# Designing a nanobody against an asterid Mur ligase domain protein

The target is a Mur ligase C-terminal domain-containing protein from asterids.

Target sequence: MYEEAAAAVATMLGASLPQVGRCLSRFIPVHMRLELEVAKSGIQVINDVYNANPVSTKAAIDMLEGISCKGKRVAILGDMLELGPTEMKSHEMILRHCCDAGFDLVALVGKRFLKAAENLDLAREIYILLADDAESLLLEIVQKLNSNDVVLIKGSRAMQMEKVVDAIKALRS

Starting nanobody, numbered sequentially: QVQLVESGGGLVQAEGSLRLSCLVSGDISGIRWMGWYRQAPGKQREFVARIRYSGETTYADSVRGRFTISKDNSKKTLYLQMGSLQPEDTAVYYCRLRAEGNYWGQGTQVTVSS

This is the structural model for those sequences.
């Protein structure tokens, strides 16, 4: 348990995640909810779909930027709900953070991220896919992924981003 | 202080080639990646190519197969070899460096005539 927790903390601080593998995600302490799974296709999935706020989303983006990756780094983000007056600035900040990280593809789900993408006009700086909901994204996103890719999936509970996780896990190499 | 200075731009005929250089100076510890972006008149700046610290490269679809990004760590120089140039490649090309912060060069003009 302590060795597994230490490995999880080292992973969060920038150690190579492929070497620690899927088993360690089962032992990540409660305050460290980022889970790395390796789908049958070889795609590494950071599954963080239970909830989202600006702090946790920025941390997840930083983790995706730091992971050793032979393929594409892909972020799939659903709206962060219940943010109050800072809602739009928060979505814009997160999208800018994605652009600064240099991800190969960013998929955005929901009205708030769609509006942030319009406001920032970043579609040429980074490859962006837009969708109204998780289900409408599924076909296009699965066609963009390959076996060496690392994919972050995160959003508020109501955004039903687990549908994206399930579709990616269903992919065959 | 980090500084990026692009060079190698100019006028070239369609189907021609150019090599852009970006000289990096200053304290550049912790480089995560470097890249090239371009901005045509009246258009938004767009991604062209990226090379990560590991050597991993990524290209925009519009340039894949025609452009090659590379780096020479001993010379602190990023390169963009551009081949099969077309008039739509005409733009100001910018060097970008991602480390603790984000740094941009001033740009170098590339003009491709038909």
């Amino acid at each position: 348990m302590y060795e597994e927790a230490a490995a999880a903390v080292a992973t969060m601080l920038g150690a190579s995640l492929p070497q620690v593998g899927r088993c360690l995600s089962r032992f990540i302490p409660v305050h460290m909810r980022l889970e790395l799974e390796v789908a049958k296709s070889g795609i590494q999935v950071i599954n963080d779909v239970y909830n989202a706020n600006p702090v946790s989303t920025k941390a997840a983006i930083d983790m995706l930027e730091g992971i050793s990756c032979k393929g594409k780094r892909v972020a799939i983000l659903g709206d962060m709900l219940e943010l109050g007056p800072t809602e739009m600035k928060s979505h814009e900040m997160i999208l800018r953070h994605c652009c600064d990280a240099g991800f190969d593809l960013v998929a955005l789900v929901g009205k708030r991220f769609l509006k942030a993408a319009e406001n920032l006009d970043l579609a040429r700086e980074i490859y962006i896919l837009l969708a109204d909901d998780a289900e409408s994204l599924l076909l296009e996103i699965v066609q963009k992924l390959n076996s060496n890719d690392v994919v972050l999936i995160k959003g508020s509970r109501a955004m039903q981003m687990e549908k994206v996780v399930d579709a990616i896990k269903a992919l065959r190499s | 202080q980090v500084q990026l200075v692009e060079s190698g731009g100019g006028l070239v005929q369609a189907e021609g080639s150019l090599r852009l250089s970006c000289l990096v100076s200053g304290d550049i510890s912790g480089i995560r990646w470097m890249g090239w972006y371009r901005q045509a008149p009246g258009k938004q700046r767009e991604f062209v190519a990226r090379i990560r610290y590991s050597g991993e490269t990524t290209y925009a679809d519009s340039v894949r197969g025609r452009f090659t990004i590379s780096k020479d760590n001993s010379k602190k120089t990023l390169y963009l070899q551009m081949g099969s140039l077309q008039p739509e490649d005409t733009a100001v090309y910018y060097c970008r460096l991602r480390a603790e912060g984000n740094y941009w060069g001033q740009g170098t003009q590339v003009t491709v005539s038909s």

All structures and effects on binding described here are computed predictions, not laboratory measurements.

## The CDR loops at target E65 and R73

Step 1 is R32S+R98V. Binder R32 in CDR1 and R98 in CDR3 both form salt bridges with E65 on a target helix, and R98 also rests against target D100 and hydrogen-bonds to its backbone. Predicted binding is much weaker, so the starting design remains the baseline. The variant has no reliable placement. Stripping positive charge from an acidic patch is the likely cause, though the mutations cannot be judged separately.

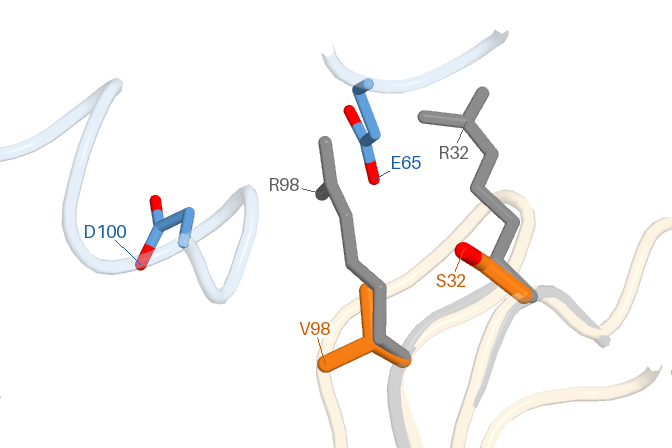
R32S+R98V overlaid on the baseline pose near target E65 and D100, with old side chains gray, new ones orange and target residues blue. In every panel, a dashed line is a polar contact in that particular model; the discussion ignores those that don't recur across predictions.

Step 2, Y53S+E56A, alters CDR2. Binder Y53 has no consistent contact, while E56 pairs with target R73 but lies near the like charge of target D104. The pair is computed to be favorable and becomes the baseline. Neither new residue holds a contact, although framework Q44 now leans on target R124. Relief of repulsion from D104 may help, but either mutation could be responsible.

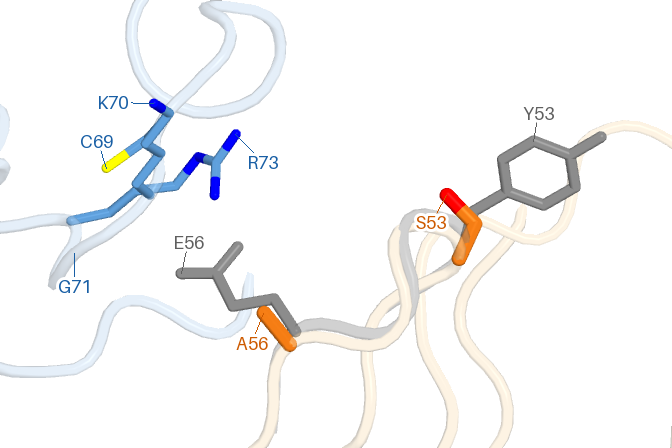
Y53S+E56A, with target C69, K70, G71 and R73.

Step 3 makes R98I alone, replacing the arginine that links target E65 and D100. It underperforms badly in silico and is dropped. Isoleucine only grazes D100, and the pose shifts: binder W33 trades its backbone hydrogen bond from target A101 to D100, and R32 and Q44 lose packing. A branched hydrocarbon has neither arginine's charge nor its hydrogen-bond donors, which probably explains the loss.

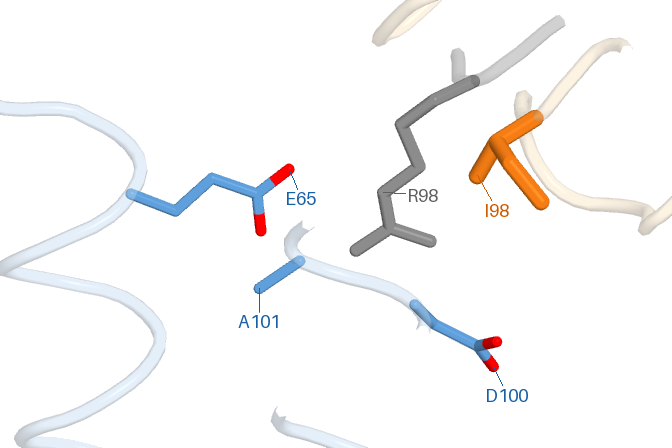
R98I, with target E65, D100 and A101.

Step 4 combines R52P+R98N. Besides removing the same CDR3 arginine, it replaces R52 of CDR2, which lies against target R73 despite their like charges and hydrogen-bonds to the backbone of target G102. The variant is expected to be a weaker binder and is set aside. It docks differently, with P52 making no lasting contact and N98 just brushing target R73. Both arginines' original contacts are gone, so the blame cannot be divided.

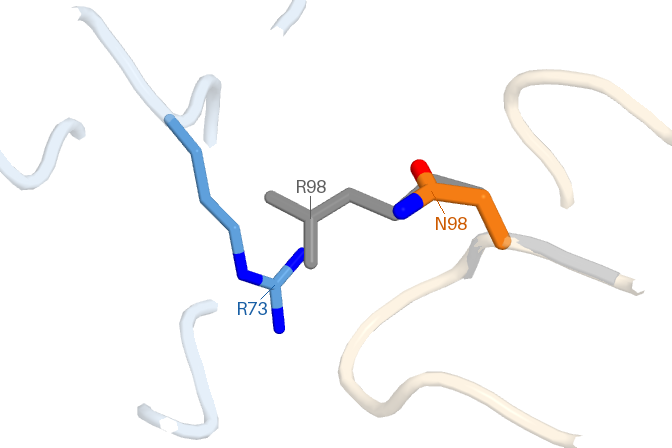
R98N near target R73, with the old binder overlaid on the new pose.

In step 5, R52S changes only the arginine beside target R73 and G102. It is predicted to be strongly deleterious, and the baseline stands. No dependable pose emerges. I infer that the backbone hydrogen bond and packing, which serine is too short to supply, outweigh the repulsion from R73.

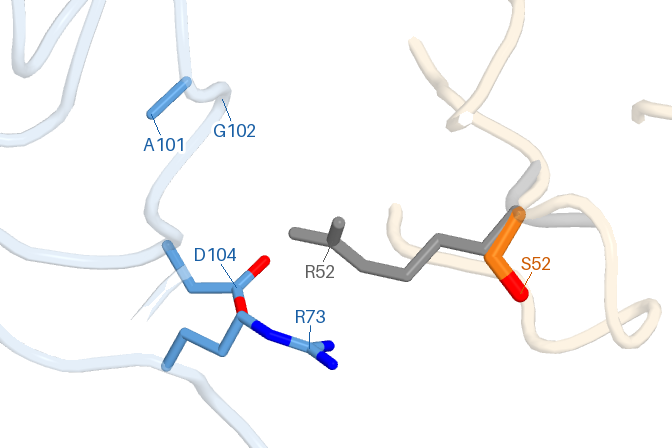
R52S overlaid on the baseline pose, with target R73, A101, G102 and D104.

## The target's D100–G102 stretch and the edge of CDR2

Step 6 is R96Y, at a CDR3 arginine that forms a salt bridge with target D100. Predicted binding is stronger, and Y96 joins the baseline. The tyrosine hydrogen-bonds to the D100 backbone instead. An exposed salt bridge competes with water and can be worth little, so a stiffer, neutral donor may suit this spot better.

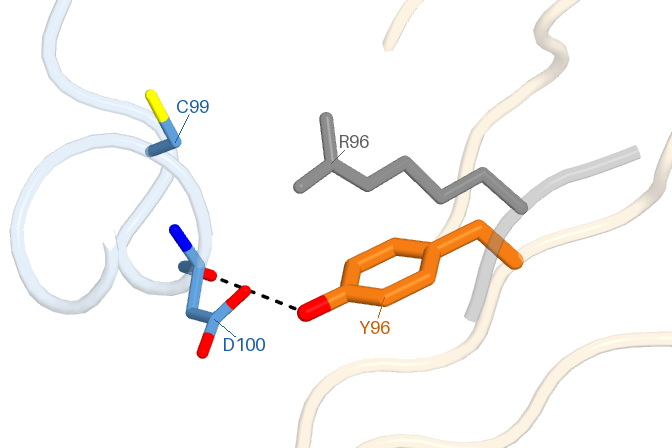
R96Y, with target C99 and D100.

Step 7, A56E, restores glutamate where the binder's alanine has no regular contact. The change is computed to be unfavorable and is not kept. E56 only skims target K70 and G71, without recovering its bridge to R73. An unpaired charge near the interface plausibly costs more than it returns.

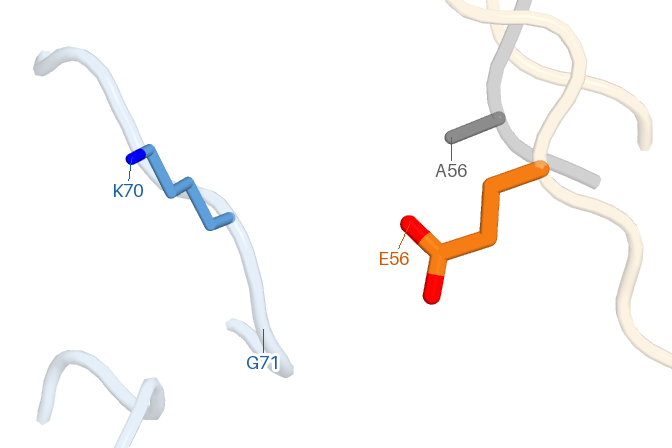
A56E, with target K70 and G71.

Step 8 tries W33L+A56E. Binder A56 is still out of contact, while W33 in CDR1 covers target A101 and G102 and hydrogen-bonds to the A101 backbone. This variant outperforms the baseline in silico, and both mutations carry forward. L33 only lightly touches target E65 and D100 through G102, but E56 now bridges to target R73.

Elsewhere, binder Y37 settles against target E125, and R52 takes up a hydrogen bond to the A101 backbone. Packing on E65 passes from R32 to R98, which loses its D100 backbone bond. Since A56E alone was predicted to hurt, W33L seems to be the enabling change, perhaps because a smaller side chain lets its neighbors seat better.

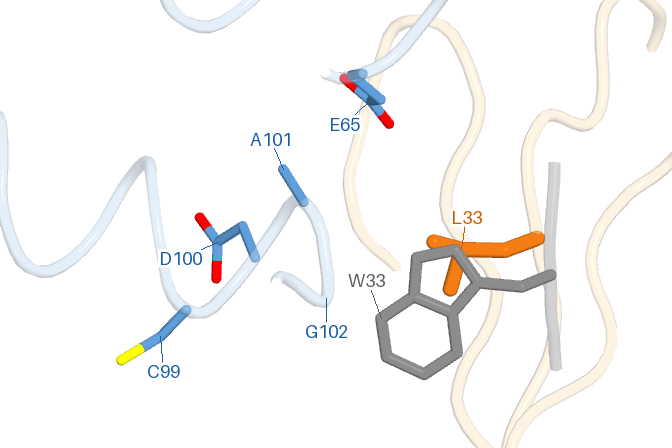
W33L, with target E65 and C99 through G102.

## CDR3 and its acidic partners

Step 9 is E56V+N102D. Binder E56 pairs with target R73, and binder N102 in CDR3 sits against target D100 and hydrogen-bonds to it. Predicted binding is far weaker, leaving the baseline unchanged. The complex cannot be placed with confidence. Valine cannot form the salt bridge, and aspartate would face another carboxylate. Either could matter, though the baseline did without that bridge while it carried A56.

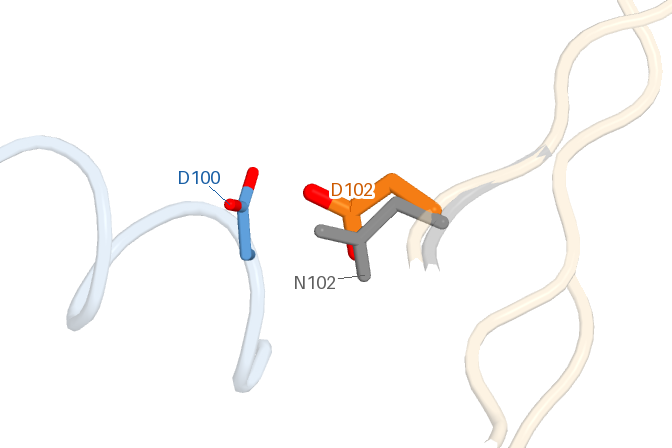
N102D overlaid on the baseline pose, with target D100.

Step 10 makes R98K, where the binder's arginine now lies across target E65, D100 and A101 and keeps its E65 salt bridge. The mutation is computed to be highly unfavorable and is discarded. No convincing pose is found. Charge alone is apparently not enough, and the site may need arginine's reach and flat guanidinium group.

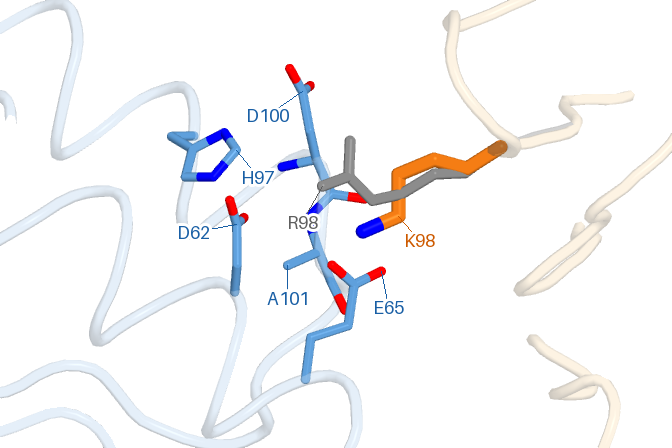
R98K overlaid on the baseline pose, with target D62, E65, H97, D100 and A101.

Step 11, Y96D+R98E, replaces both the tyrosine bonded to the target's D100 backbone and the arginine paired with E65. We expect a much weaker binder, and neither mutation is retained. The docking becomes uncertain. Added carboxylates would presumably be repelled by this acidic surface, although their separate costs are unknown.

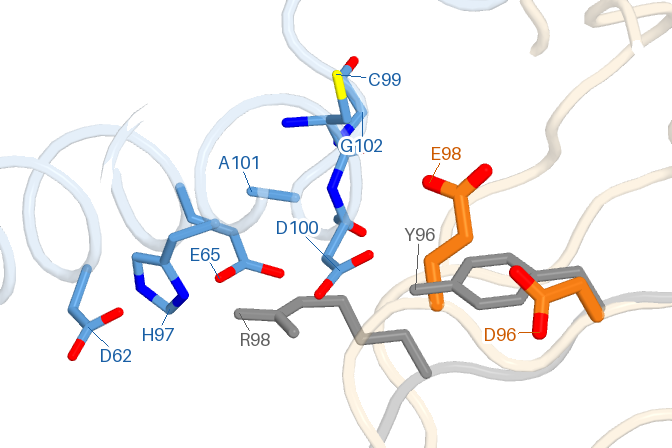
Y96D+R98E overlaid on the baseline pose, with target residues including D62, E65 and D100.

With step 12, R98H puts a ring in place of the arginine spanning target E65, D100 and A101. This is predicted to be severely deleterious, so R98 stays. Again there is no trustworthy pose. Histidine is shorter and mostly uncharged at neutral pH, so it probably cannot sustain the bridge to E65.

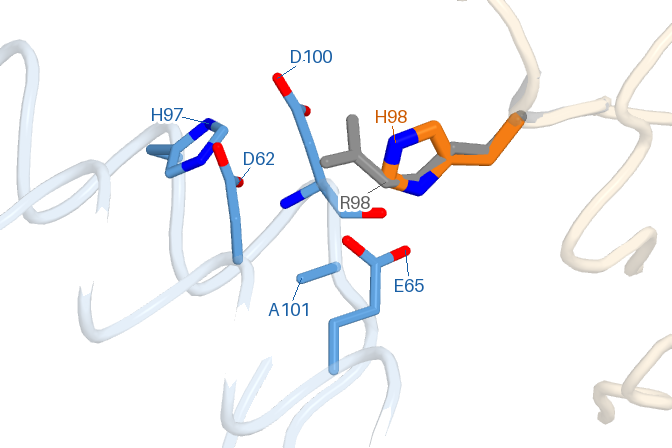
R98H overlaid on the baseline pose, with target D62, E65, H97, D100 and A101.

Step 13 is N102V, at the binder asparagine that touches and hydrogen-bonds to target D100. It underperforms by a wide margin in silico and is rejected. Valine preserves the packing but cannot make the hydrogen bond, and a new salt bridge from binder R98 to target D62 does not compensate. Together with the variant carrying N102D, this suggests a need for a side-chain hydrogen-bond donor.

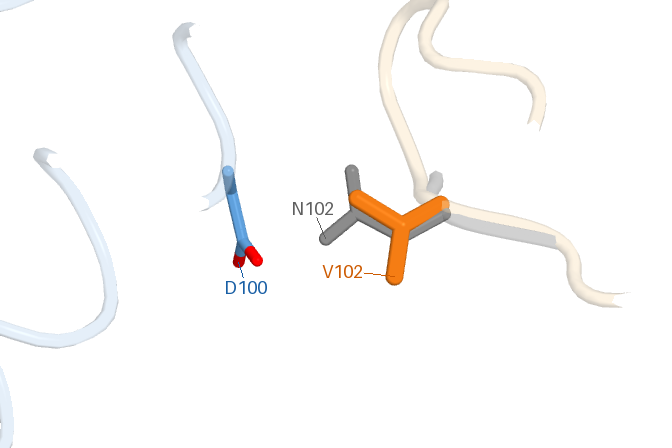
N102V, with target D100.

Step 14, Y96R, reverts the tyrosine that bonds to the target's D100 backbone. Predicted binding is weaker, and the baseline keeps Y96. Yet arginine retains the backbone bond and adds packing and a salt bridge with D100, while binder Q44 and R98 also gain contacts. These contacts do not explain the result, but it agrees with the earlier preference for tyrosine.

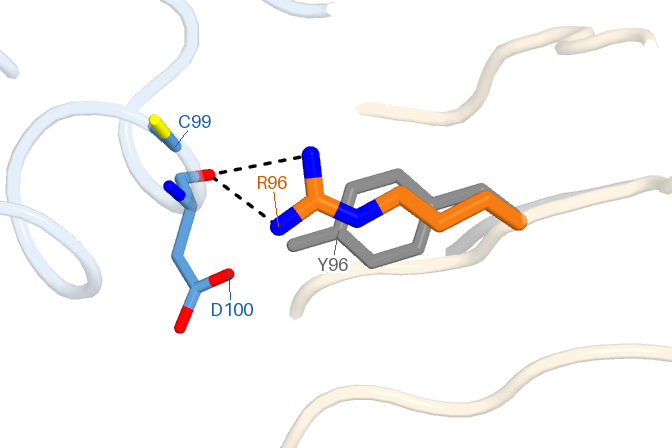
Y96R, with target C99 and D100.

## CDR1 and CDR2 around target G102 and D104

Step 15 is L33Y, at the binder leucine that only grazes target E65 and D100 through G102. It is computed to be strongly unfavorable, so leucine remains. Y33 hydrogen-bonds to the D100 and G102 backbones and presses on A101 and G102, and binder R32 regains packing on E65. However, the binder loses Y37's contact with target E125, R52's bond to A101 and E56's bridge to R73, all of which appeared in step 8. A bulky aromatic seems to win local contacts at its neighbors' expense.

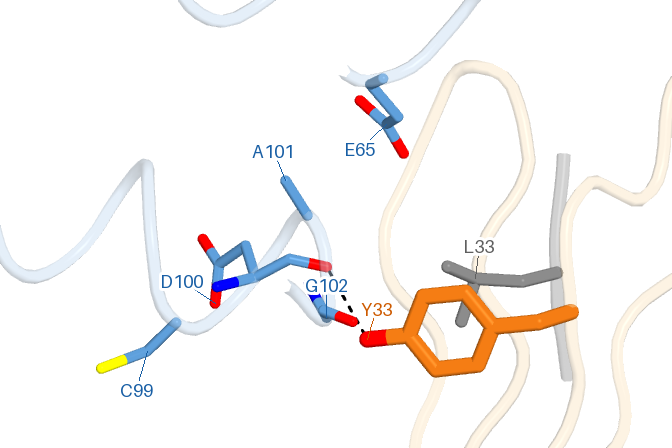
L33Y, with target E65 and C99 through G102.

Step 16 pairs R32A+T58Q. Binder R32 forms a salt bridge with target E65, while T58 in CDR2 is only marginally in contact with target D104. The variant is expected to be a far weaker binder and is not adopted. Its placement is unresolved. Losing the bridge is a plausible cause, but crowding by the longer glutamine cannot be excluded.

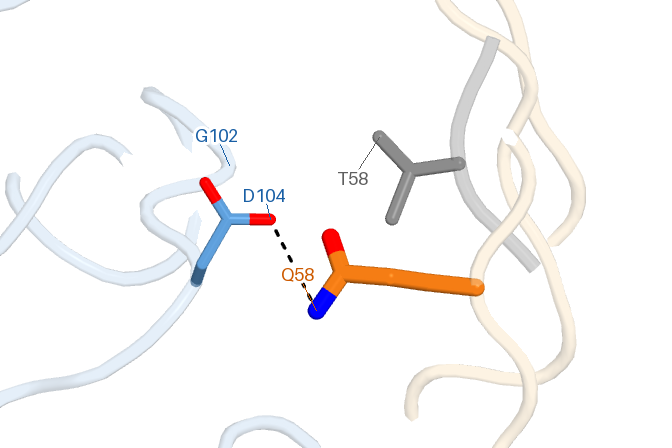
T58Q, with target G102 and D104.

Step 17 is R50K+R98H. R50 in CDR2 lies on target G102, hydrogen-bonds to its backbone and pairs with target D104, while R98 spans target E65, D100 and A101. The pair is predicted to be highly deleterious, and the baseline holds. No reliable complex is obtained. R98H had a similarly large effect alone, so this says little about lysine at position 50.

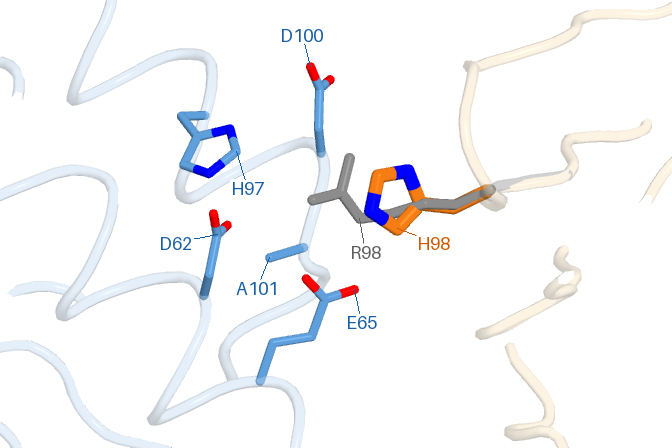
R98H overlaid on the baseline pose, with target D62, E65, H97, D100 and A101.

## What the target wants

The best design comes from step 8 and carries W33L+Y53S+R96Y, with E56 back as it started. Its predicted binding is much stronger than the starting nanobody's, and its modelled interface is moderately confident.

Final sequence: QVQLVESGGGLVQAEGSLRLSCLVSGDISGIRLMGWYRQAPGKQREFVARIRSSGETTYADSVRGRFTISKDNSKKTLYLQMGSLQPEDTAVYYCYLRAEGNYWGQGTQVTVSS

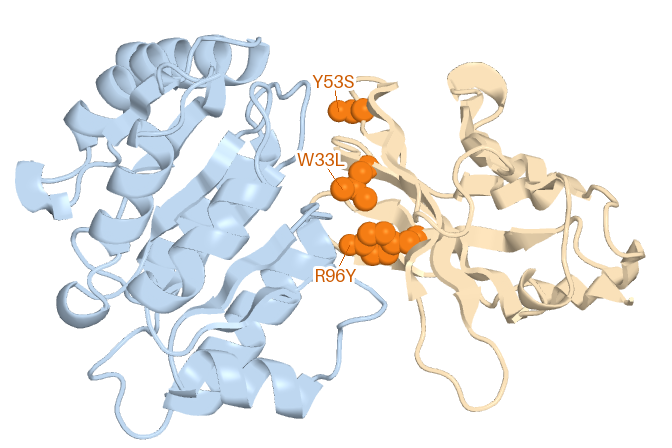
The final complex, with the target pale blue, the binder pale orange and side chains that differ from the start as orange spheres.

The predictions favor arginine at binder position 98, facing target E65, and at 52, reaching the target's A101–G102 backbone. Binder R32 and R50 bridge to target E65 and D104 and look worth keeping, although neither was changed alone. Around target D100, the preference is for neutral hydrogen-bond donors, tyrosine at binder position 96 and asparagine at 102.

Binder position 33 does best with leucine, and E56 pairs with target R73 in that setting. S53 has no stable contact, and its own contribution is unknown. Framework residues Y37 and Q44 through F47 hold target D121, R124 and E125, a patch these mutations never tested directly.

The predictions argue against replacing R98, even with lysine, shortening R52, putting a large aromatic at position 33, or placing valine at 102. Acidic residues in CDR3 also look unpromising, though they were tried only in combination. Extra contacts at a mutated position are not by themselves a sign of stronger predicted binding.